Reworking a minibinder against a Methylobacterium B12-binding domain

A phenylalanine on a strand near the target's N-terminus stood out at this site, with the starting binder's first helix resting on it and the binder's fourth strand pairing alongside. The target was a cobalamin B12-binding domain-containing protein from Methylobacterium, and the minibinder had 68 residues. All structures and binding effects here were model predictions, so experiments might show otherwise.

Target: MGRLQRIMHDLTARFRSEPAPDPHGRSIFLMSCPGETHSFGLSLVERFFRDAGWDVTSAAHEPHSDVIRTASTGWFDVIGVSLGCETLLPALTRTVTELRRASRNPSVRVMVGGPIFLENPDHSALVGADATASDARLALTIAESLLDPRARPC

Starting binder: SSEAEVERAAQDYVTSPAFRSGEDSFISDSDNRGAGFFEFDGVRYNVQLRFDPDDNELVLRVRRLPPQ

Predicted complex (target, then binder):
């Protein structure tokens, strides 16, 4: 039995409730693509979403199995994945597919970002994402647009 | 159900055998966190749990899910 499981079993810590920033609303899982060594800019994206009242979960430099587990044990309206290295595009494609399969939210939206999507925006559709964003402020705008059925008809 | 009742239900869930079994939950000792899904009074919830070792606290964040 590990440390956290022992604390919960023995009740040797007290509970504290942390109110959800948006109890009826929007949650985002922000992550770097598994295998990615750079995640600069992810902290800024997290800050923009938190300041806008989103419930933010983040994971940098975590293995594929851990990010899939996060998607399956939480509830997320949007999953955002950052990638800087073009050689990881096949891994990102696989990750996007598996994130959608694992998500407890069947309507989850997936966004991708990073320098390779600035150079070739068509890469976002190729990996199976719903959108791409070039910076943190635009990421928030696009995420809200993806969730608003009145924002832009297809 | 009041927010206090839901909070108590979340506490009961995370200390229960159902949460420890991992069927609809996740526990990471290395990251000091866990998560799971429970139902209370006909409504589904997601609970996020982390352990704060500096304050010796189990911090819960509970979120109501939309109806199926």
């Amino acid at each position: 039995m590990g440390r956290l499981q022992r604390i919960m079993h023995d009740l040797t810590a007290r509970f504290r409730s942390e109110p959800a920033p948006d109890p009826h609303g929007r949650s985002i899982f922000l992550m770097s693509c598994p295998g990615e060594t750079h995640s600069f800019g992810l902290s800024l994206v997290e800050r923009f979403f938190r300041d806008a009242g989103w419930d933010v979960t983040s994971a940098a430099h975590e293995p594929h199995s851990d990010v899939i587990r996060t998607a399956s044990t939480g509830w997320f309206d949007v999953i955002g994945v950052s990638l800087g290295c073009e050689t990881l595009l096949p891994a990102l494609t696989r990750t996007v597919t598996e994130l959608r399969r694992a998500s407890r939210n069947p309507s989850v939206r997936v966004m991708v970002g990073g320098p390779i999507f600035l150079e070739n925006p068509d890469h976002s559709a190729l990996v199976g994402a719903d959108a791409t964003a070039s910076d943190a402020r635009l990421a928030l705008t696009i995420a809200e647009s993806l969730l608003d059925p009145r924002a832009r008809p297809c | 159900s009041s927010e206090a009742e839901v909070e108590r239900a979340a506490q009961d869930y995370v200390t229960s055998p159902a949460f420890r079994s991992g069927e609809d939950s996740f526990i990471s000792d290395s990251d000091n966190r866990g998560a799971g899904f429970f139902e209370f009074d006909g409504v589904r919830y997601n609970v996020q749990l982390r352990f704060d070792p500096d304050d010796n606290e189990l911090v819960l964040r509970v979120r109501r899910l939309p109806p199926q």

Each candidate carried substitutions in the binder and was compared with the template, meaning the best design up to that point.

With Q11R+D31R, predicted affinity worsened sharply. The binder's Q11 had rested on target F15, while its loop residue D31 had no steady partner. The candidate could not be placed confidently, so there were no new contacts to explain the loss. Both substitutions were dropped.

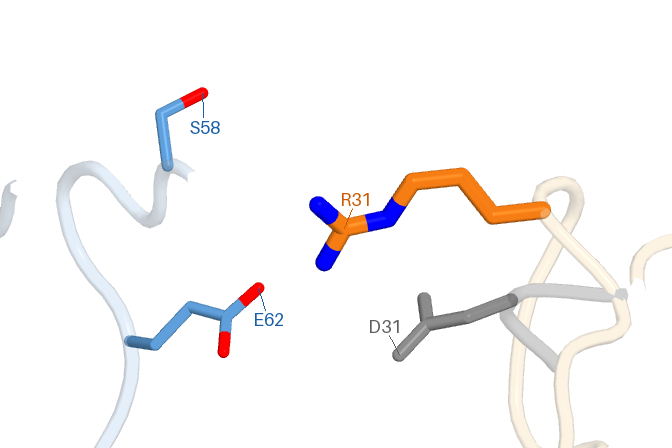
D31R overlaid on the earlier pose near target S58 and E62, with the old side chain gray, the new one orange and target residues blue. Only one of the repeated predictions is pictured each time, with dashes for its possible hydrogen bonds; the discussion ignores those that don't recur across predictions.

The Q11R+Q48K change seemed to do little to predicted binding. R11 still lay against target F15. On the binder's third strand, Q48 had only grazed target T73 and G74, whereas K48 formed a salt bridge to target D55 and a hydrogen bond to T57. Despite those contacts, the template stayed.

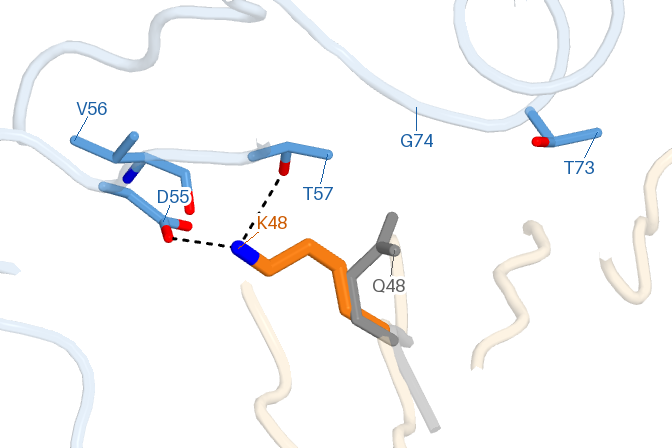
Q48K with target D55, V56, T57, T73 and G74.

Q11N+F37L was predicted to bind much more loosely. N11 kept the contact with target F15. On the second strand, F37 had covered target T73, G74 and R104, but L37 found no steady partner. Losing the ring was the likelier cause, though the pair was not separated. Neither was kept.

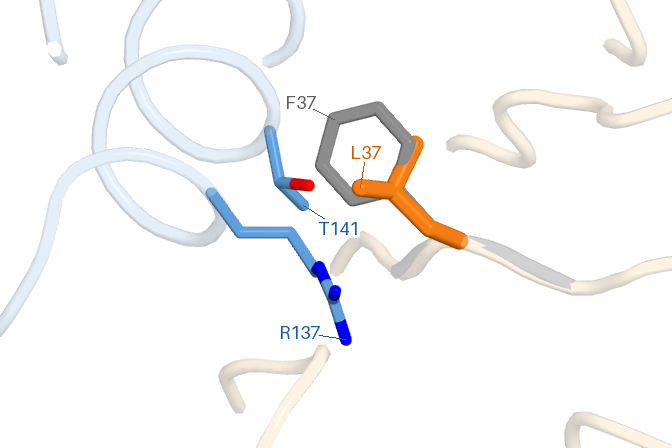
F37L near target R137 and T141, with the old binder overlaid on the new pose.

With V59Y, computed binding went down. Both side chains lay against target R16 and E18, but the binder's neighbouring L58 lost touch with target I7. Perhaps the bulky ring disturbed the paired strands, where a compact, beta-branched valine sat comfortably. Valine stayed.

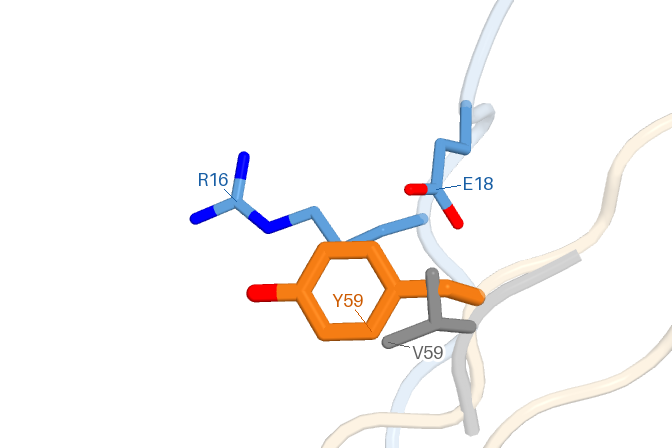
V59Y with target R16 and E18.

Judged against the template, the L58R+R63L variant had a far looser predicted hold. On the fourth strand, L58 had nestled against target I7, A13 and F15, while R63 had bonded to target D77 and the G25 backbone. No reliable pose emerged. A charge in a greasy patch or the loss of a salt bridge could each have been responsible, and both substitutions were discarded.

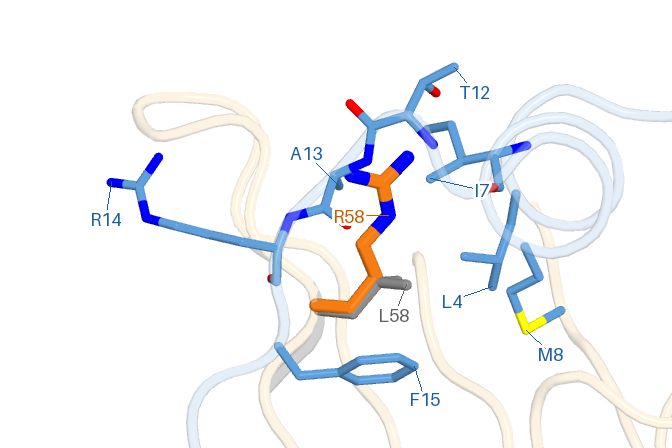
L58R overlaid on the earlier pose, with target I7, M8, A13 and F15 among the residues drawn.

The model suggested that R20L+F51L enhanced recognition of the target. In the binder's second helix, R20 had only brushed target H9, whereas L20 settled against M8 and H9. On the third strand, L51 kept the contacts F51 had made with target R3 and I7. Leucine plausibly suited this largely nonpolar helix face, although neither substitution could take sole credit. The pair entered the template.

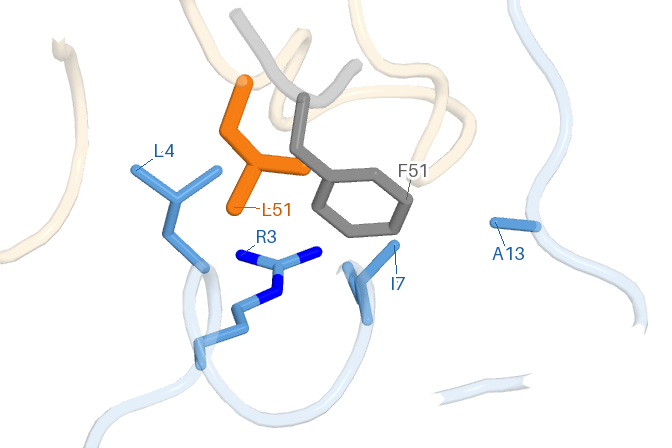
F51L with target R3, L4, I7 and A13.

With A35F, predicted affinity improved. The second-strand alanine had reached only target T73, but phenylalanine spread across T57, T70, T73 and G74. Threonine methyl groups and a glycine offer a shallow surface, which the flat ring probably covered more fully. A35F was carried forward.

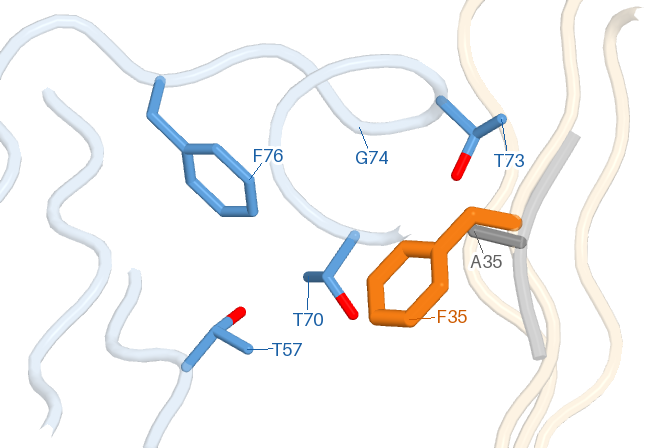
A35F with target T57, T70, T73, G74 and F76.

The S30R+Q48K change seemed to help predicted binding. In the binder's loop, S30 had hydrogen-bonded to target E62, while the longer R30 lay along E62 and P63 and bonded to the H61 backbone. K48 kept the glutamine's bond to target T57 and added D55 and the V56 backbone. Positive side chains probably suited these acidic surroundings, though K48 had brought no gain alongside Q11R. Both joined the template.

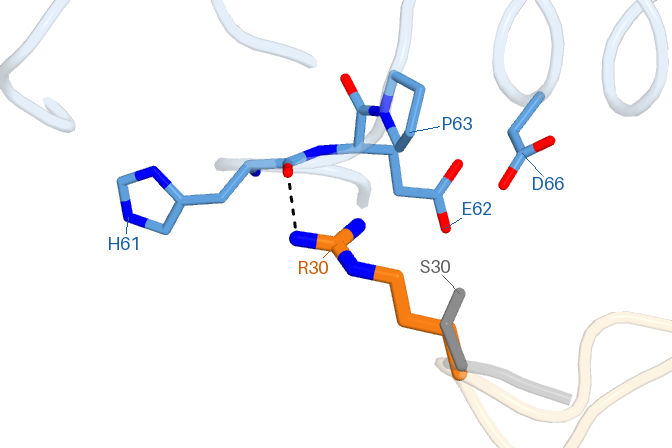
S30R with target H61, E62, P63 and D66.

F26Q was predicted to bind more loosely. The first-strand phenylalanine had lain across target D66, R69 and T73. Glutamine still touched the latter two and hydrogen-bonded to T70 and the D66 backbone. Those bonds apparently did not replace the ring's broad cover, perhaps because exposed polar groups already bond well to water. F26 stayed.

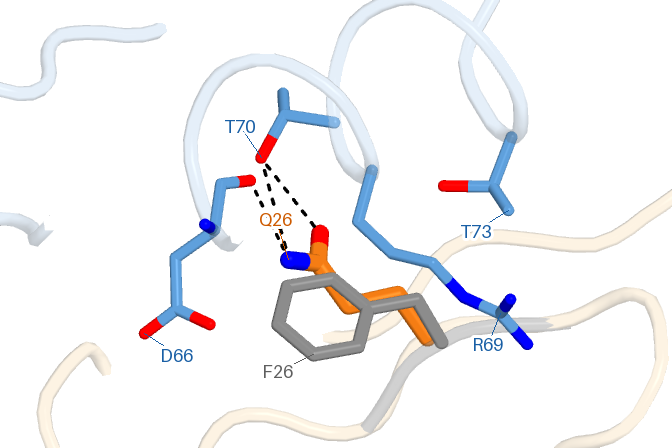
F26Q with target D66, R69, T70 and T73.

With Q11R alone, computed binding stayed put, and so did the template. Arginine rested on target F15 as glutamine had. That tolerance pointed to D31R as the likelier problem in the first candidate, although the template had changed since then.

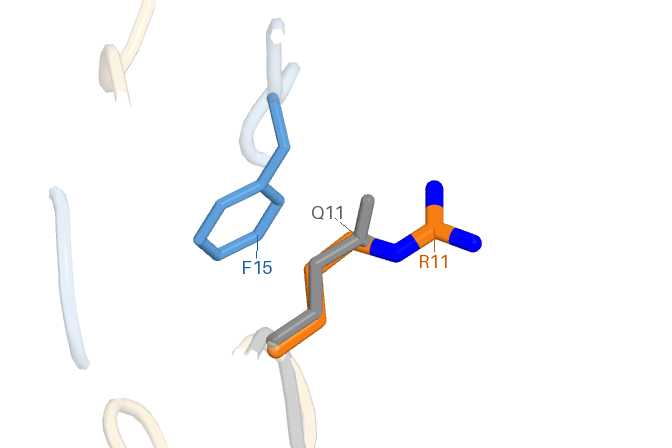
Q11R with target F15.

Against the template, the L20Q+F35S variant's modelled hold was far looser. Q20 still touched target M8 and now hydrogen-bonded to H9. S35 bonded to target T73 but gave up the ring's contacts with T70, G74 and F76. Trading nonpolar cover for hydrogen bonds again appeared costly, with each position's share unknown. Neither substitution was retained.

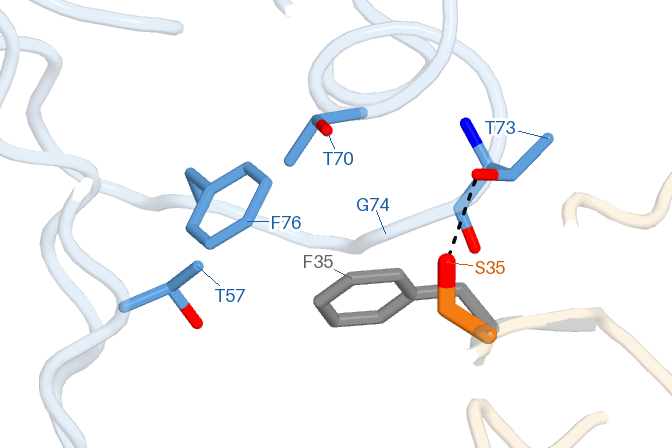
F35S with target T57, T70, T73, G74 and F76.

The model suggested that R50W+P66Y greatly hindered recognition. On the third strand, R50 had formed a salt bridge with target E18, despite lying near the positive R16, and tryptophan merely leaned on E18. Near the binder's tail, P66 had sat against target W75, which tyrosine hardly reached. Either loss might have mattered, and the pair was dropped.

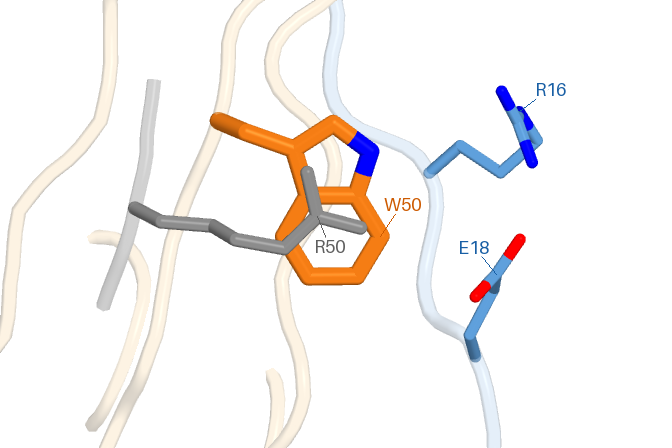
R50W with target R16 and E18.

With N32Y+R61Y, predicted affinity fell steeply. The binder's N32 had only skimmed target L4, but its fourth-strand R61 had formed salt bridges to target E18 and D55 and bonded to the P19 backbone. Tyrosine could not supply that charge, a plausible cause, but without a trustworthy pose this remained a guess. The template stood.

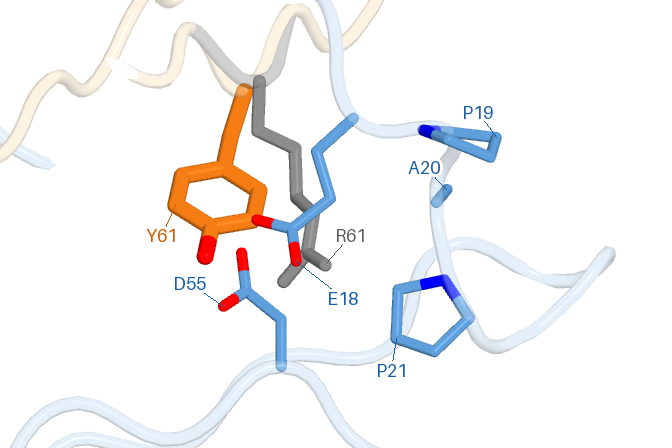
R61Y overlaid on the earlier pose, with target E18, P19, A20, P21 and D55.

The E57Y change seemed to make no real difference to predicted binding. The fourth-strand glutamate had formed salt bridges with target R14 and R16. Tyrosine lay against both and hydrogen-bonded to R14. Aromatic rings pair well with arginine, which may have offset the lost charge. E57 remained.

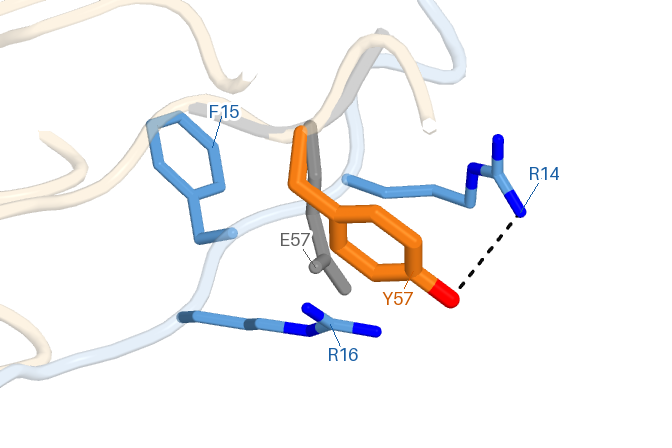
E57Y with target R14, F15 and R16.

L58I was predicted to bind about as tightly as the template and was not adopted. Like leucine, isoleucine touched target I7, M8 and F15 and kept the backbone bonds to R14 and R16. The patch apparently accepted either branching pattern.

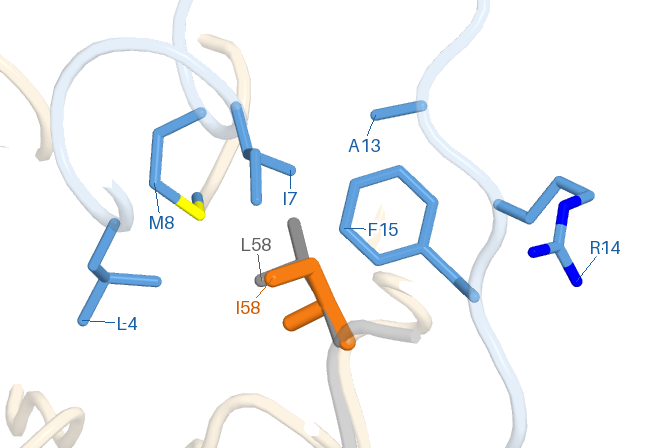
L58I with target I7, M8, R14 and F15 among the residues drawn.

With L58F, computed binding held roughly level. The ring met the same target residues, and the strand pairing survived. Together with the isoleucine result and the earlier arginine-containing candidate, this suggested that nonpolar character mattered more than exact shape here. Leucine stayed.

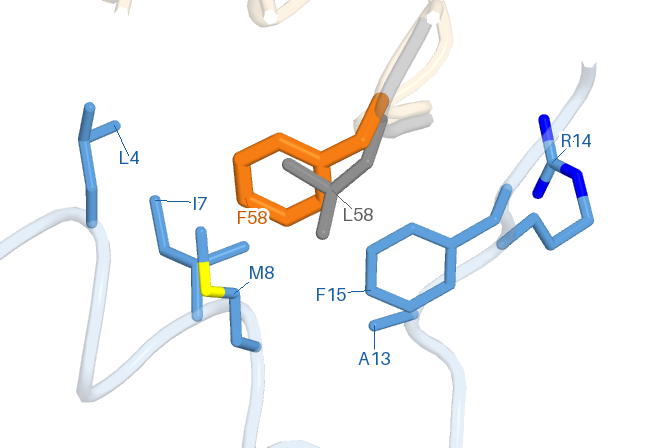
L58F with target I7, M8, R14 and F15 among the residues drawn.

Compared with the template, the F37D+L51F variant had a looser predicted hold. D37 gave up the ring's contact with target T73 and formed a salt bridge to R104, while the binder's D24 lost its own bridge to that arginine. F51 touched target L4 and I7 but, unlike L51, missed R3. The acid may simply have displaced an existing partner, though undoing F51L could also have contributed. Neither was kept.

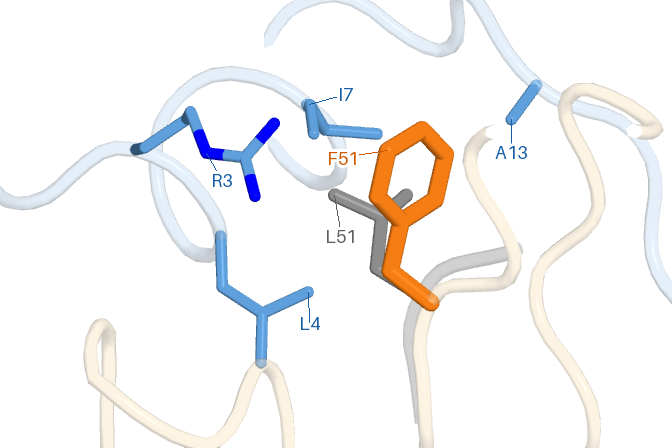
L51F with target R3, L4, I7 and A13.

The model suggested that F19R+L49N severely hindered recognition. The binder's F19, in the second helix, and L49, on the third strand, had both pressed against target M8. R19 still reached it, but N49 made only glancing contact with M8 and L4. Surrounding a methionine with polar groups was probably unfavorable, and the binder's own core may have suffered too. Both were rejected.

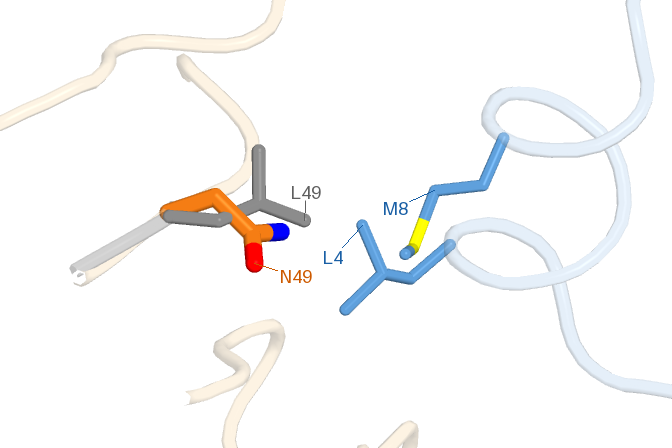
L49N with target L4 and M8.

The best design overall carried R20L+S30R+A35F+Q48K+F51L. It had a confidently modelled interface and was predicted to bind far better than the starting binder.

Final binder: SSEAEVERAAQDYVTSPAFLSGEDSFISDRDNRGFGFFEFDGVRYNVKLRLDPDDNELVLRVRRLPPQ

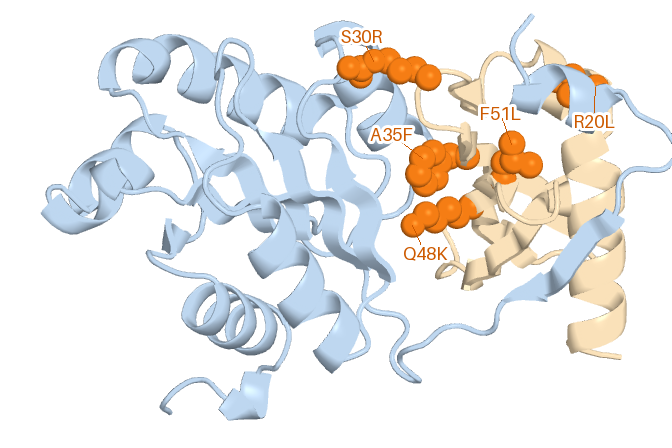
The final complex, with the target pale blue, the binder pale orange and side chains that differ from the start as orange spheres.

Taken together, the predictions favored a binder whose fourth strand paired with the target backbone from R14 to E18, with nonpolar side chains covering target L4, I7, M8 and F15. That meant F19, L20, L49 and L51 on the binder, plus leucine, isoleucine or phenylalanine at 58. They also favored aromatic rings at binder positions 26, 35 and 37, over the surface around target T73, and P66 against target W75.

Positive side chains were favored near the target's acids: binder R50 and R61 at E18, K48 and R61 at D55, R63 at D77 and R30 beside E62. Much of that evidence came from paired substitutions, so individual contributions remained uncertain. Binder position 11 tolerated arginine and 57 tolerated tyrosine. The predictions argued against tyrosine in place of V59, against removing the arginines that met target acids, and against giving up broad nonpolar contact for an extra hydrogen bond or salt bridge.